# Shaping a minibinder against an ArsR-type protein

An arginine, able to offer both a greasy stem and a charged tip, stands among the leucines and phenylalanines of our binding site. It belongs to the target, an HTH ArsR-type domain-containing protein from Alphaproteobacteria, which we approach with an 83-residue, three-helix minibinder. Every structure and binding effect here comes from evaluating computer models, and none has been measured.

Target sequence: MQKLFKALASEPRRRILSYLAAEPLTVGEIADNFEMTLPSISRHLALLKEAGLVREQKRGQYVLYSLAKERLADQLYEFLAPFCPDAQRITDERGRKGGRSKARALN

Starting binder: GVEADARRFFRRAKRDLERIIGAIFADPDALRDPDIVDELRYIRDRAARYRRALLAAGALTPEQSRRFKNNLEDNLRALLDSA

Predicted starting complex, target first:
């Protein structure tokens, strides 16, 4: 089920993502920028989490939300898989991990 | 052939969509930029043309064609409509 573009097709959700692009925030901190109730903000965050665009992280007594950009390439690949074989994505993933792949990439 | 042309198009479309979604992360008003809107419309329209050509060539079944339309073209339309 592709949820990426459905999650992006909402102006409030795009605005939440822009706040999280700057720094991790709690639900209360996000809500401070909106004229929306905390339950409404939480509902948007749940949809963004289901789409793989945000993640939760415990910091002591609080939950921080942060942008989860690392899954975007994989999600778009899933859309396009019939036309884009996966070999380059596997190679790019190992190359992105830094120097470890240098010796392996020469094989 | 039409299959090789489609693969090239969709590889580029993937990169362009990654860049556009990154712009959306950076700016909540990115979908008001006419250049971004035009790129998304171009990708949707071209994807539809390749899908129809691949269907006509027998490279897609009708079910595959419908799933591809629903997963990309219809979702890009919904994104554009939400601006």
């Amino acid at each position: 089920m592709q949820k990426l573009f459905k999650a992006l097709a909402s102006e409030p959700r795009r605005r939440i993502l822009s706040y999280l692009a700057a720094e991790p925030l709690t639900v209360g901190e996000i809500a401070d920028n909106f004229e929306m109730t905390l339950p409404s903000i939480s509902r948007h965050l749940a949809l963004l989490k289901e789409a793989g665009l945000v993640r939760e992280q415990k910091r002591g007594q609080y939950v921080l939300y942060s942008l989860a950009k690392e899954r975007l390439a994989d999600q778009l690949y899933e859309f396009l898989a019939p036309f884009c074989p996966d070999a380059q994505r596997i190679t790019d993933e190992r190359g992105r991990k830094g120097g470890r792949s240098k010796a392996r990439a020469l094989n | 052939g039409v299959e090789a042309d489609a693969r090239r198009f969709f590889r580029r479309a993937k990169r362009d969509l990654e860049r556009i979604i990154g712009a959306i992360f950076a700016d909540p008003d990115a979908l008001r930029d006419p250049d971004i809107v035009d790129e998304l419309r171009y990708i949707r329209d071209r994807a539809a043309r390749y899908r129809r050509a691949l269907l006509a060539a027998g490279a897609l079944t009708p079910e595959q064609s419908r799933r591809f339309k629903n997963n990309l073209e219809d979702n890009l339309r919904a994104l554009l409509d939400s601006a």

That arginine is the target's R14. Each design makes substitutions in the template, meaning the best binder so far, and is compared with it.

## The first helix and its neighbours

What happens to binding in the F25E variant? It is predicted to fall sharply. The binder's F25, at the end of helix 1, lies against target L17, L53, L67 and K69. Glutamate keeps L17 and L67 but loses the others. A new backbone hydrogen bond to target S18 and a salt bridge from binder R11 to target D86 apparently cannot repay putting a charge in such a greasy pocket.

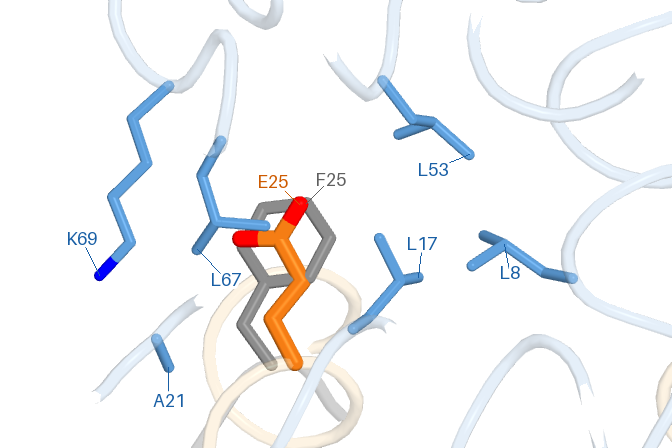
F25E near target L17, L53, L67 and K69, with the old side chain gray, the new one orange and target residues blue. These views use one predicted model apiece and draw its polar contacts as dashes; the description keeps to bonds found in a majority of the models.

Say we engineer I24L+F25N into the binder: gain, loss, or no real change? A large predicted loss. In the template, I24 rests on target R14 while F25 fills the pocket. The variant cannot be placed reliably, so we have no contacts to read. Small, polar asparagine is a plausible culprit, though I24L may contribute.

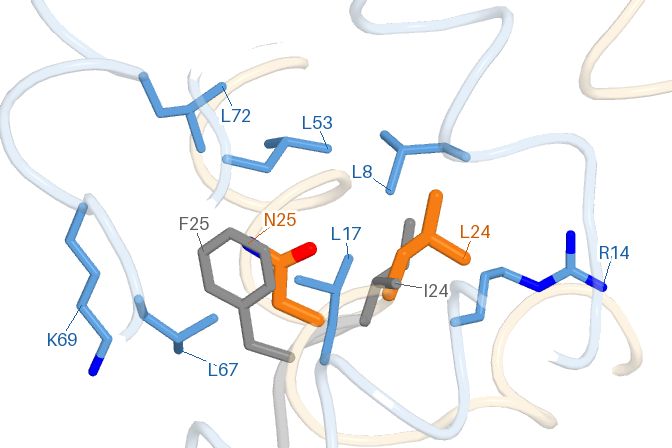
I24L+F25N near target R14, L17, L53 and L67.

Does K14D+L76I hurt or help? It is predicted to hurt badly. The long K14 side chain in helix 1 lies across target L76, Y77 and L80, of which aspartate reaches only L80. In helix 3, the binder's own L76 presses on target F5, which isoleucine merely grazes. Binder R7 picks up target P85, but thinner hydrophobic packing at both substituted positions may outweigh that.

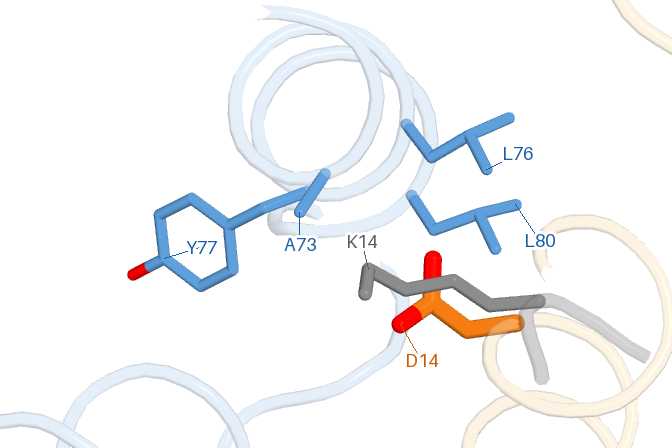
K14D beside target A73, L76, Y77 and L80.

Is the predicted effect of L31Y on affinity positive, negative, or null? Strongly negative. The binder's L31, in the loop after helix 1, sits against target R14. With tyrosine, no dependable binding arrangement emerges. The larger ring perhaps fails to fit beside the arginine.

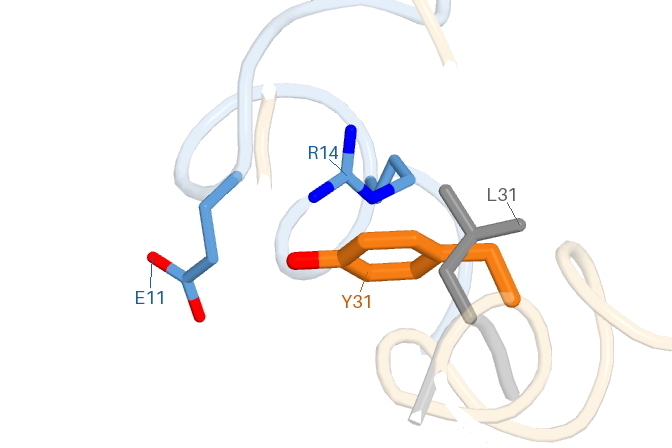
L31Y, laid onto the template's pose, beside target E11 and R14.

What happens to binding with N75Y+L79Y? It is expected to drop steeply. Both helix 3 residues contact target F5, and L79 also meets target L8. The variant's position on the target is uncertain. Two bulky rings on neighbouring turns could crowd this face, but we cannot blame either alone.

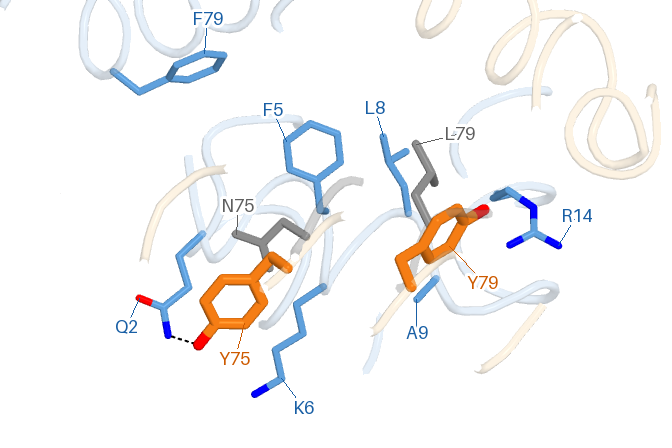
N75Y+L79Y near target F5, L8 and F79.

Suppose we engineer in F25W: gain, loss, or no real change? A loss, by prediction. Tryptophan keeps target L17, L67 and K69 and trades L53 for L72, while binder I21 comes off target F5. Being aromatic is evidently not enough, and the larger ring may disturb the packing nearby.

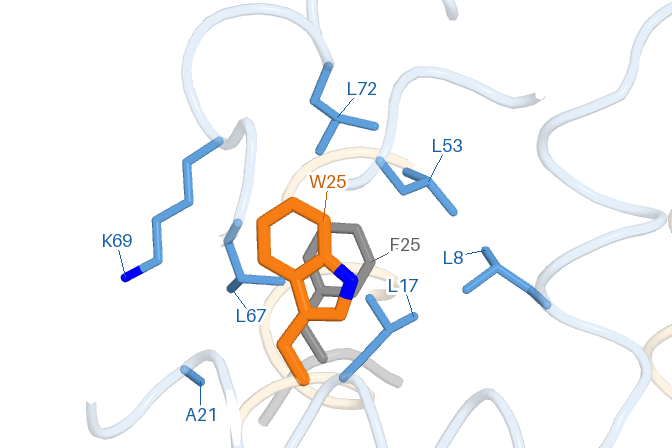
F25W among target L17, L53, L67, K69 and L72.

Does F10A+K14A hurt or help? The prediction is that it helps. In helix 1, alanine still meets target F83 as F10 did, whereas A14 only brushes the target's L76 and L80 and leaves Y77. Binder E18 loses target A73, but binder F68 gains target L80 and P82. Trimming helix 1 may let helix 3 settle closer, though we cannot divide the credit. This design becomes the template.

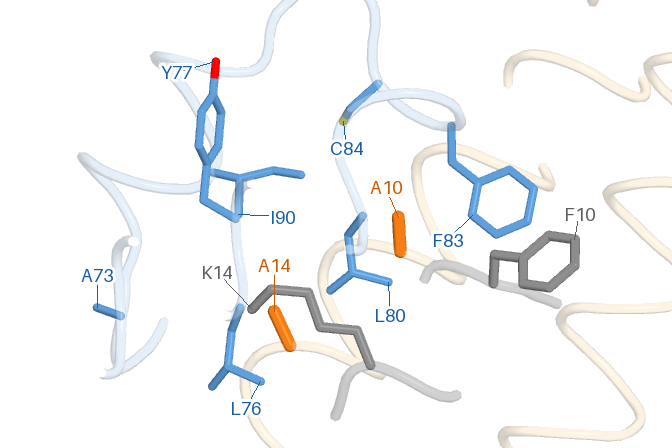
F10A+K14A facing target L76, Y77, L80 and F83.

Is the computed effect of R11Y+F25L positive, negative, or null? Negative, and large. The template's R11 only skims target C84 and I90, while F25 is well seated in its pocket. The variant yields no trustworthy placement. Leucine is hydrophobic but may lack the ring's reach, and the tyrosine's part is unknown.

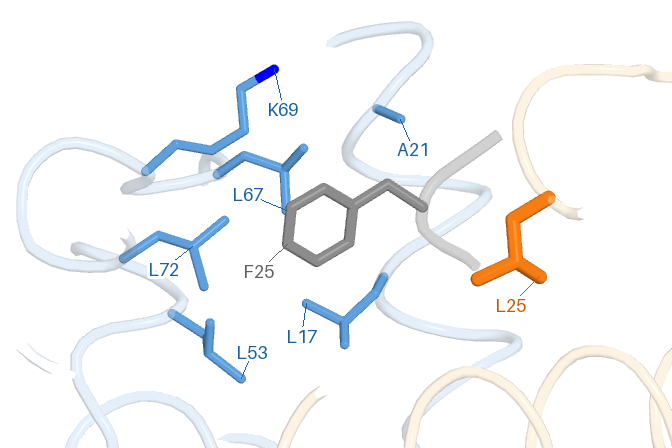
F25L, laid onto the template's pose, near target L17, L53, L67 and K69.

## The face toward target F5 and R14

What happens to binding in the R15K+S82D variant? It likely goes down a long way. Binder position 15 makes no lasting target contact as either residue. S82, at the end of helix 3, touches target A9 and hydrogen-bonds to R14, partly through backbone. Aspartate keeps A9, forms a salt bridge with R14 and bonds to the backbone of target S10 and E11, while binder L79 gains A9. These attractive contacts do not explain the predicted loss.

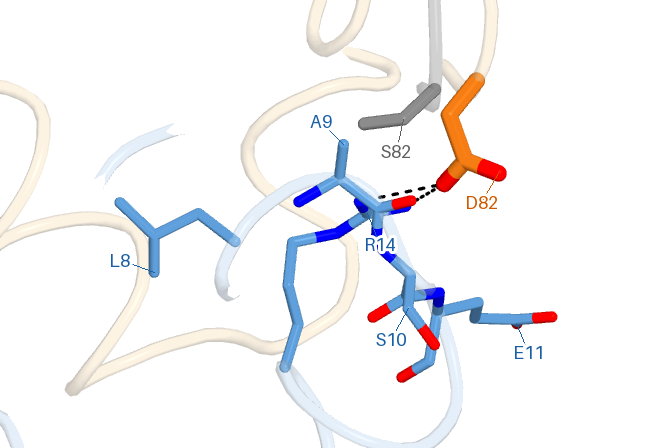
S82D beside target A9, S10, E11 and R14.

Say we build E18D+L79W: gain, loss, or no real change? A heavy loss in the model. Shortening E18 in helix 1 keeps target L76 but gives up target L72. W79 retains target F5 and L8, adds A9 and hydrogen-bonds to the F5 backbone, and binder A14 reaches target Y77. Aspartate may be too short or tryptophan too bulky, and extra contacts need not mean a better fit.

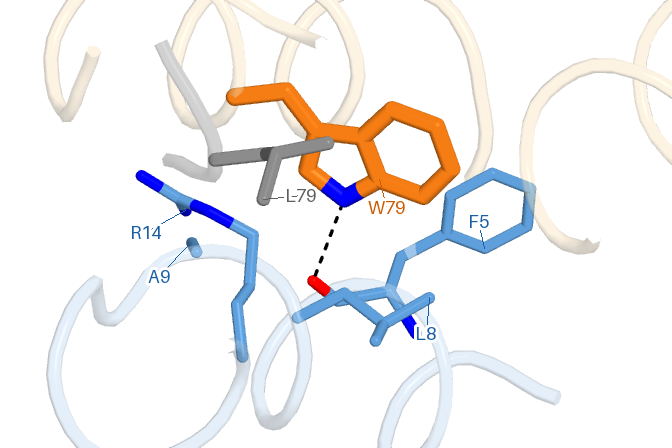
L79W against target F5, L8 and A9.

## The flanks of the helical bundle

Does A6S hurt or help? Neither, as far as the prediction can tell. A6, early in helix 1, hardly reaches target F83, and serine hydrogen-bonds to that residue's backbone. Binder A13 gains target L80 and binder L72 gains L80 and F83, while binder F68 loses both. The exchanges seem to cancel, and we keep the template.

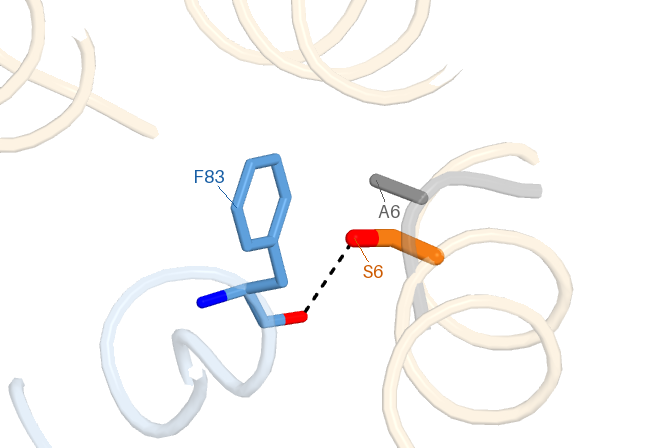
A6S beside target F83.

Is the expected effect of A6V+L79I positive, negative, or null? Markedly negative. V6 now rests on target F83, I79 adds target A9 to F5 and L8, and binder A14 meets target Y77. Elsewhere, binder F25, L54 and F68 lose target L53, F83 and L80 respectively. These β-branched residues, which helices favor less, may buy local packing at the expense of the wider fit.

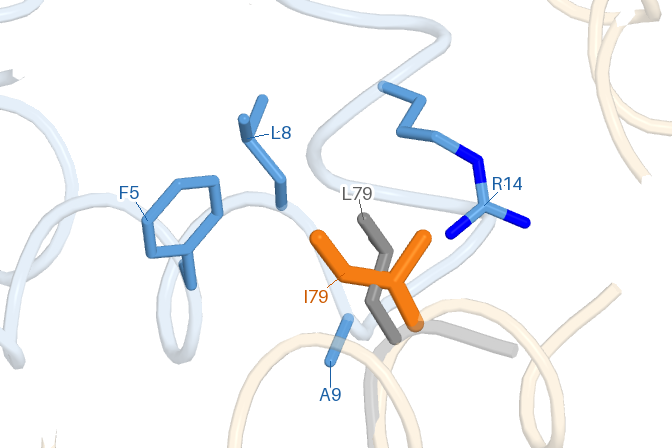
L79I near target F5, L8 and A9.

What happens to binding with F25G+L76M? It is predicted to weaken greatly. Methionine preserves the contact that binder L76 made with target F5. Glycine vacates the pocket, leaving only a backbone hydrogen bond to target S18. Binder I21 gains target L4, but S82 loses its backbone bond to target R14. The empty pocket is the likelier cause, given the other substitutions at 25.

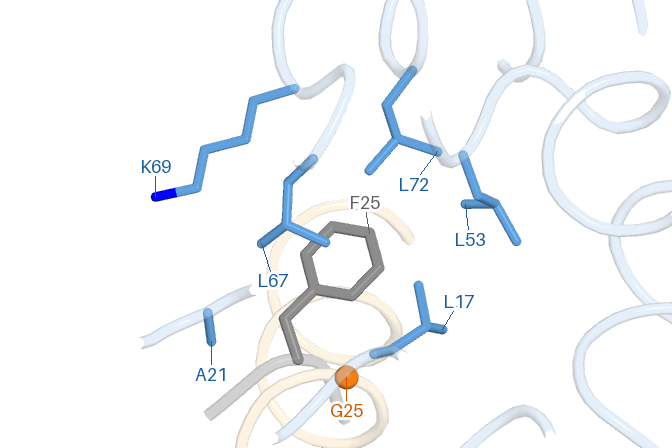
F25G beside target L17, L53, L67 and K69.

Say we engineer in L72V: gain, loss, or no real change? A predicted gain. The binder's L72, in helix 3, contacts target F79, and valine touches both F79 and F83. Binder L17 and N75 also reach F79, and E18 regains target A73, although F25 loses target L53 and F68 loses target L80 and F83. The shorter side chain seems to let its neighbours gather around F79. We carry L72V forward.

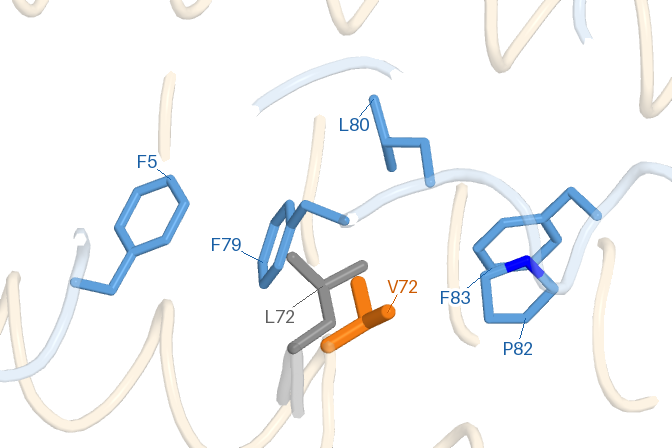
L72V near target F5, F79 and F83.

Does A14E+L76I hurt or help? Neither, with predicted binding about level. Binder position 14 moves from target L76 and Y77 to Y77 and L80, and I76 keeps target F79 but leaves F5. Binder F25 recovers target L53 as E18 loses A73. So a negative charge at 14 and isoleucine at 76 can be tolerated, and the earlier K14D+L76I loss may reflect aspartate's short reach or the different template. Neither substitution is kept.

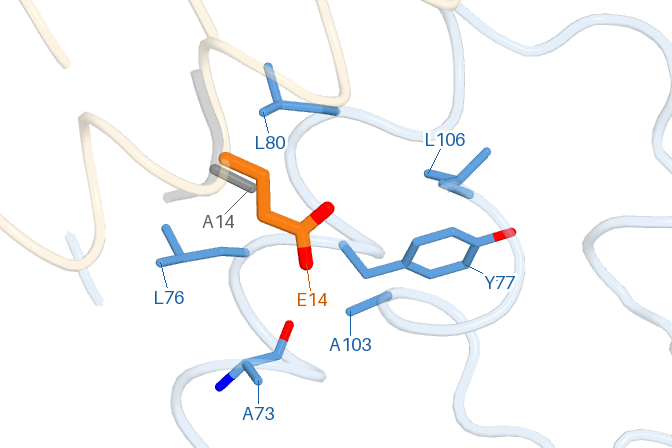
A14E facing target A73, L76, Y77 and L80.

Is the modelled effect of L17W+L79Y positive, negative, or null? Severely negative. The binder's L17, in helix 1, nestles against target L76 and F79, and its L79 against target F5 and L8. With both enlarged, the model finds no convincing way to seat the binder. Crowding is a reasonable guess, at either position.

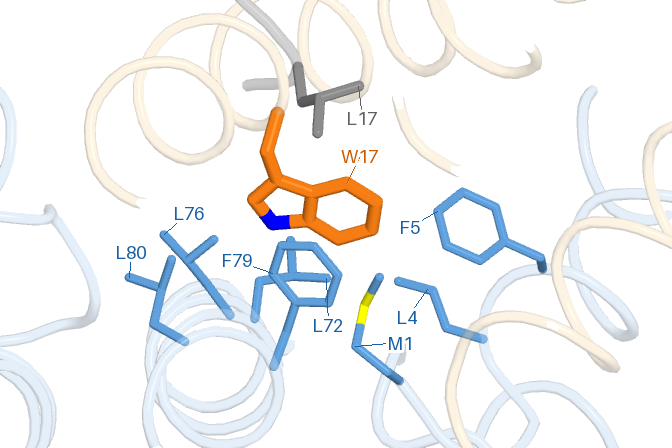
L17W near target F5, L76, F79 and L80.

## The rims of the interface

What happens to binding in the E3R+F68I variant? It likely goes up. E3, at the start of helix 1, places a negative charge near target D86. Arginine removes that pairing without forming a stable contact of its own. In helix 3, F68 touches target P82, while isoleucine meets both P82 and F83. Less repulsion, snugger packing or both could account for the gain, and this becomes our template.

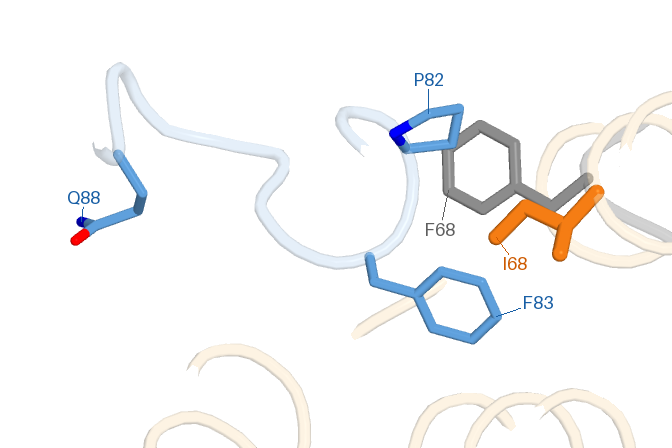
F68I beside target P82 and F83.

Suppose we engineer in P28I+R51Y: gain, loss, or no real change? A large computed loss. The loop residue P28 lies on target R15 and S18, whereas isoleucine contacts R14 instead. Position 51, in helix 2, just grazes target F83 either way. The binder shifts on the target, its L17 leaving target F79 and its S82 losing the backbone bond to R14. Proline's rigidity may have held the loop in register, though R51Y could share the blame.

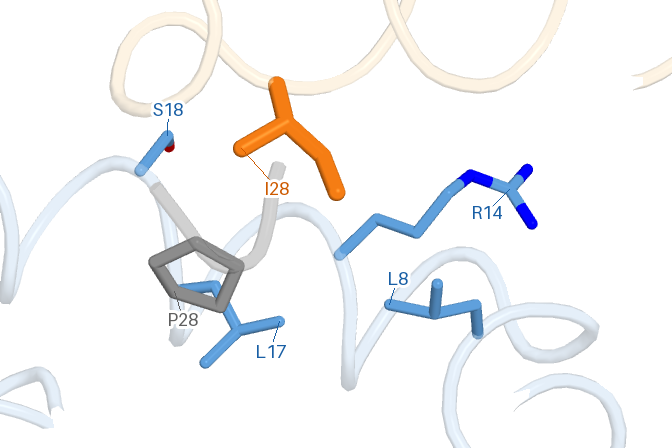
P28I near target R14, L17 and S18, with the old binder laid onto the new pose.

## What the target asks of a binder

The best design carries E3R+F10A+K14A+F68I+L72V. It is predicted to bind far better than the starting binder, and its interface is modelled with confidence.

Final binder: GVRADARRFARRAARDLERIIGAIFADPDALRDPDIVDELRYIRDRAARYRRALLAAGALTPEQSRRIKNNVEDNLRALLDSA

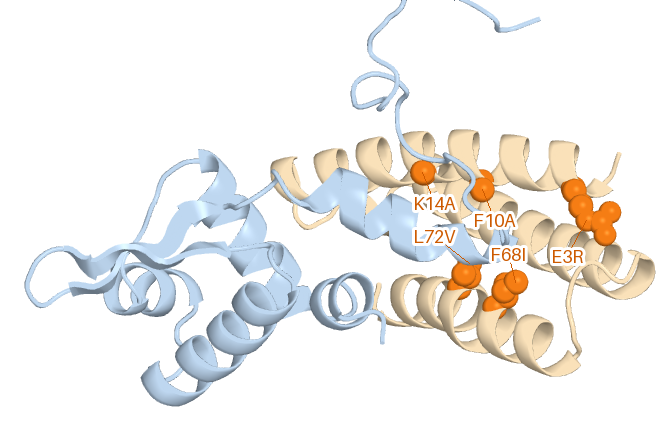
The final complex, with the target pale blue, the binder pale orange and side chains that differ from the start as orange spheres.

The predictions favor phenylalanine at binder position 25, in the pocket of target L17, L53, L67 and K69. They favor medium aliphatic side chains at binder 17, 21, 76 and 79, covering target F5, L8, L72, L76 and F79, with E18 reaching target L72, A73 and L76. Around target R14 and R15, they support keeping binder I24, P28, L31 and S82, along with D29 and its salt bridge to R15.

Toward the target's F79 to F83 stretch, the models prefer compact residues: valine at binder 72, isoleucine at 68 and alanines at 10 and 14, though only the valine was tested alone. They also suggest keeping negative charge away from target D86. What they disfavor is replacing F25, putting large rings at 17, 31, 75 or 79, or disturbing the loop proline, bearing in mind that many of these came paired with another substitution. An added hydrogen bond or salt bridge is no guarantee of better predicted binding here, where close hydrophobic fit appears to matter most.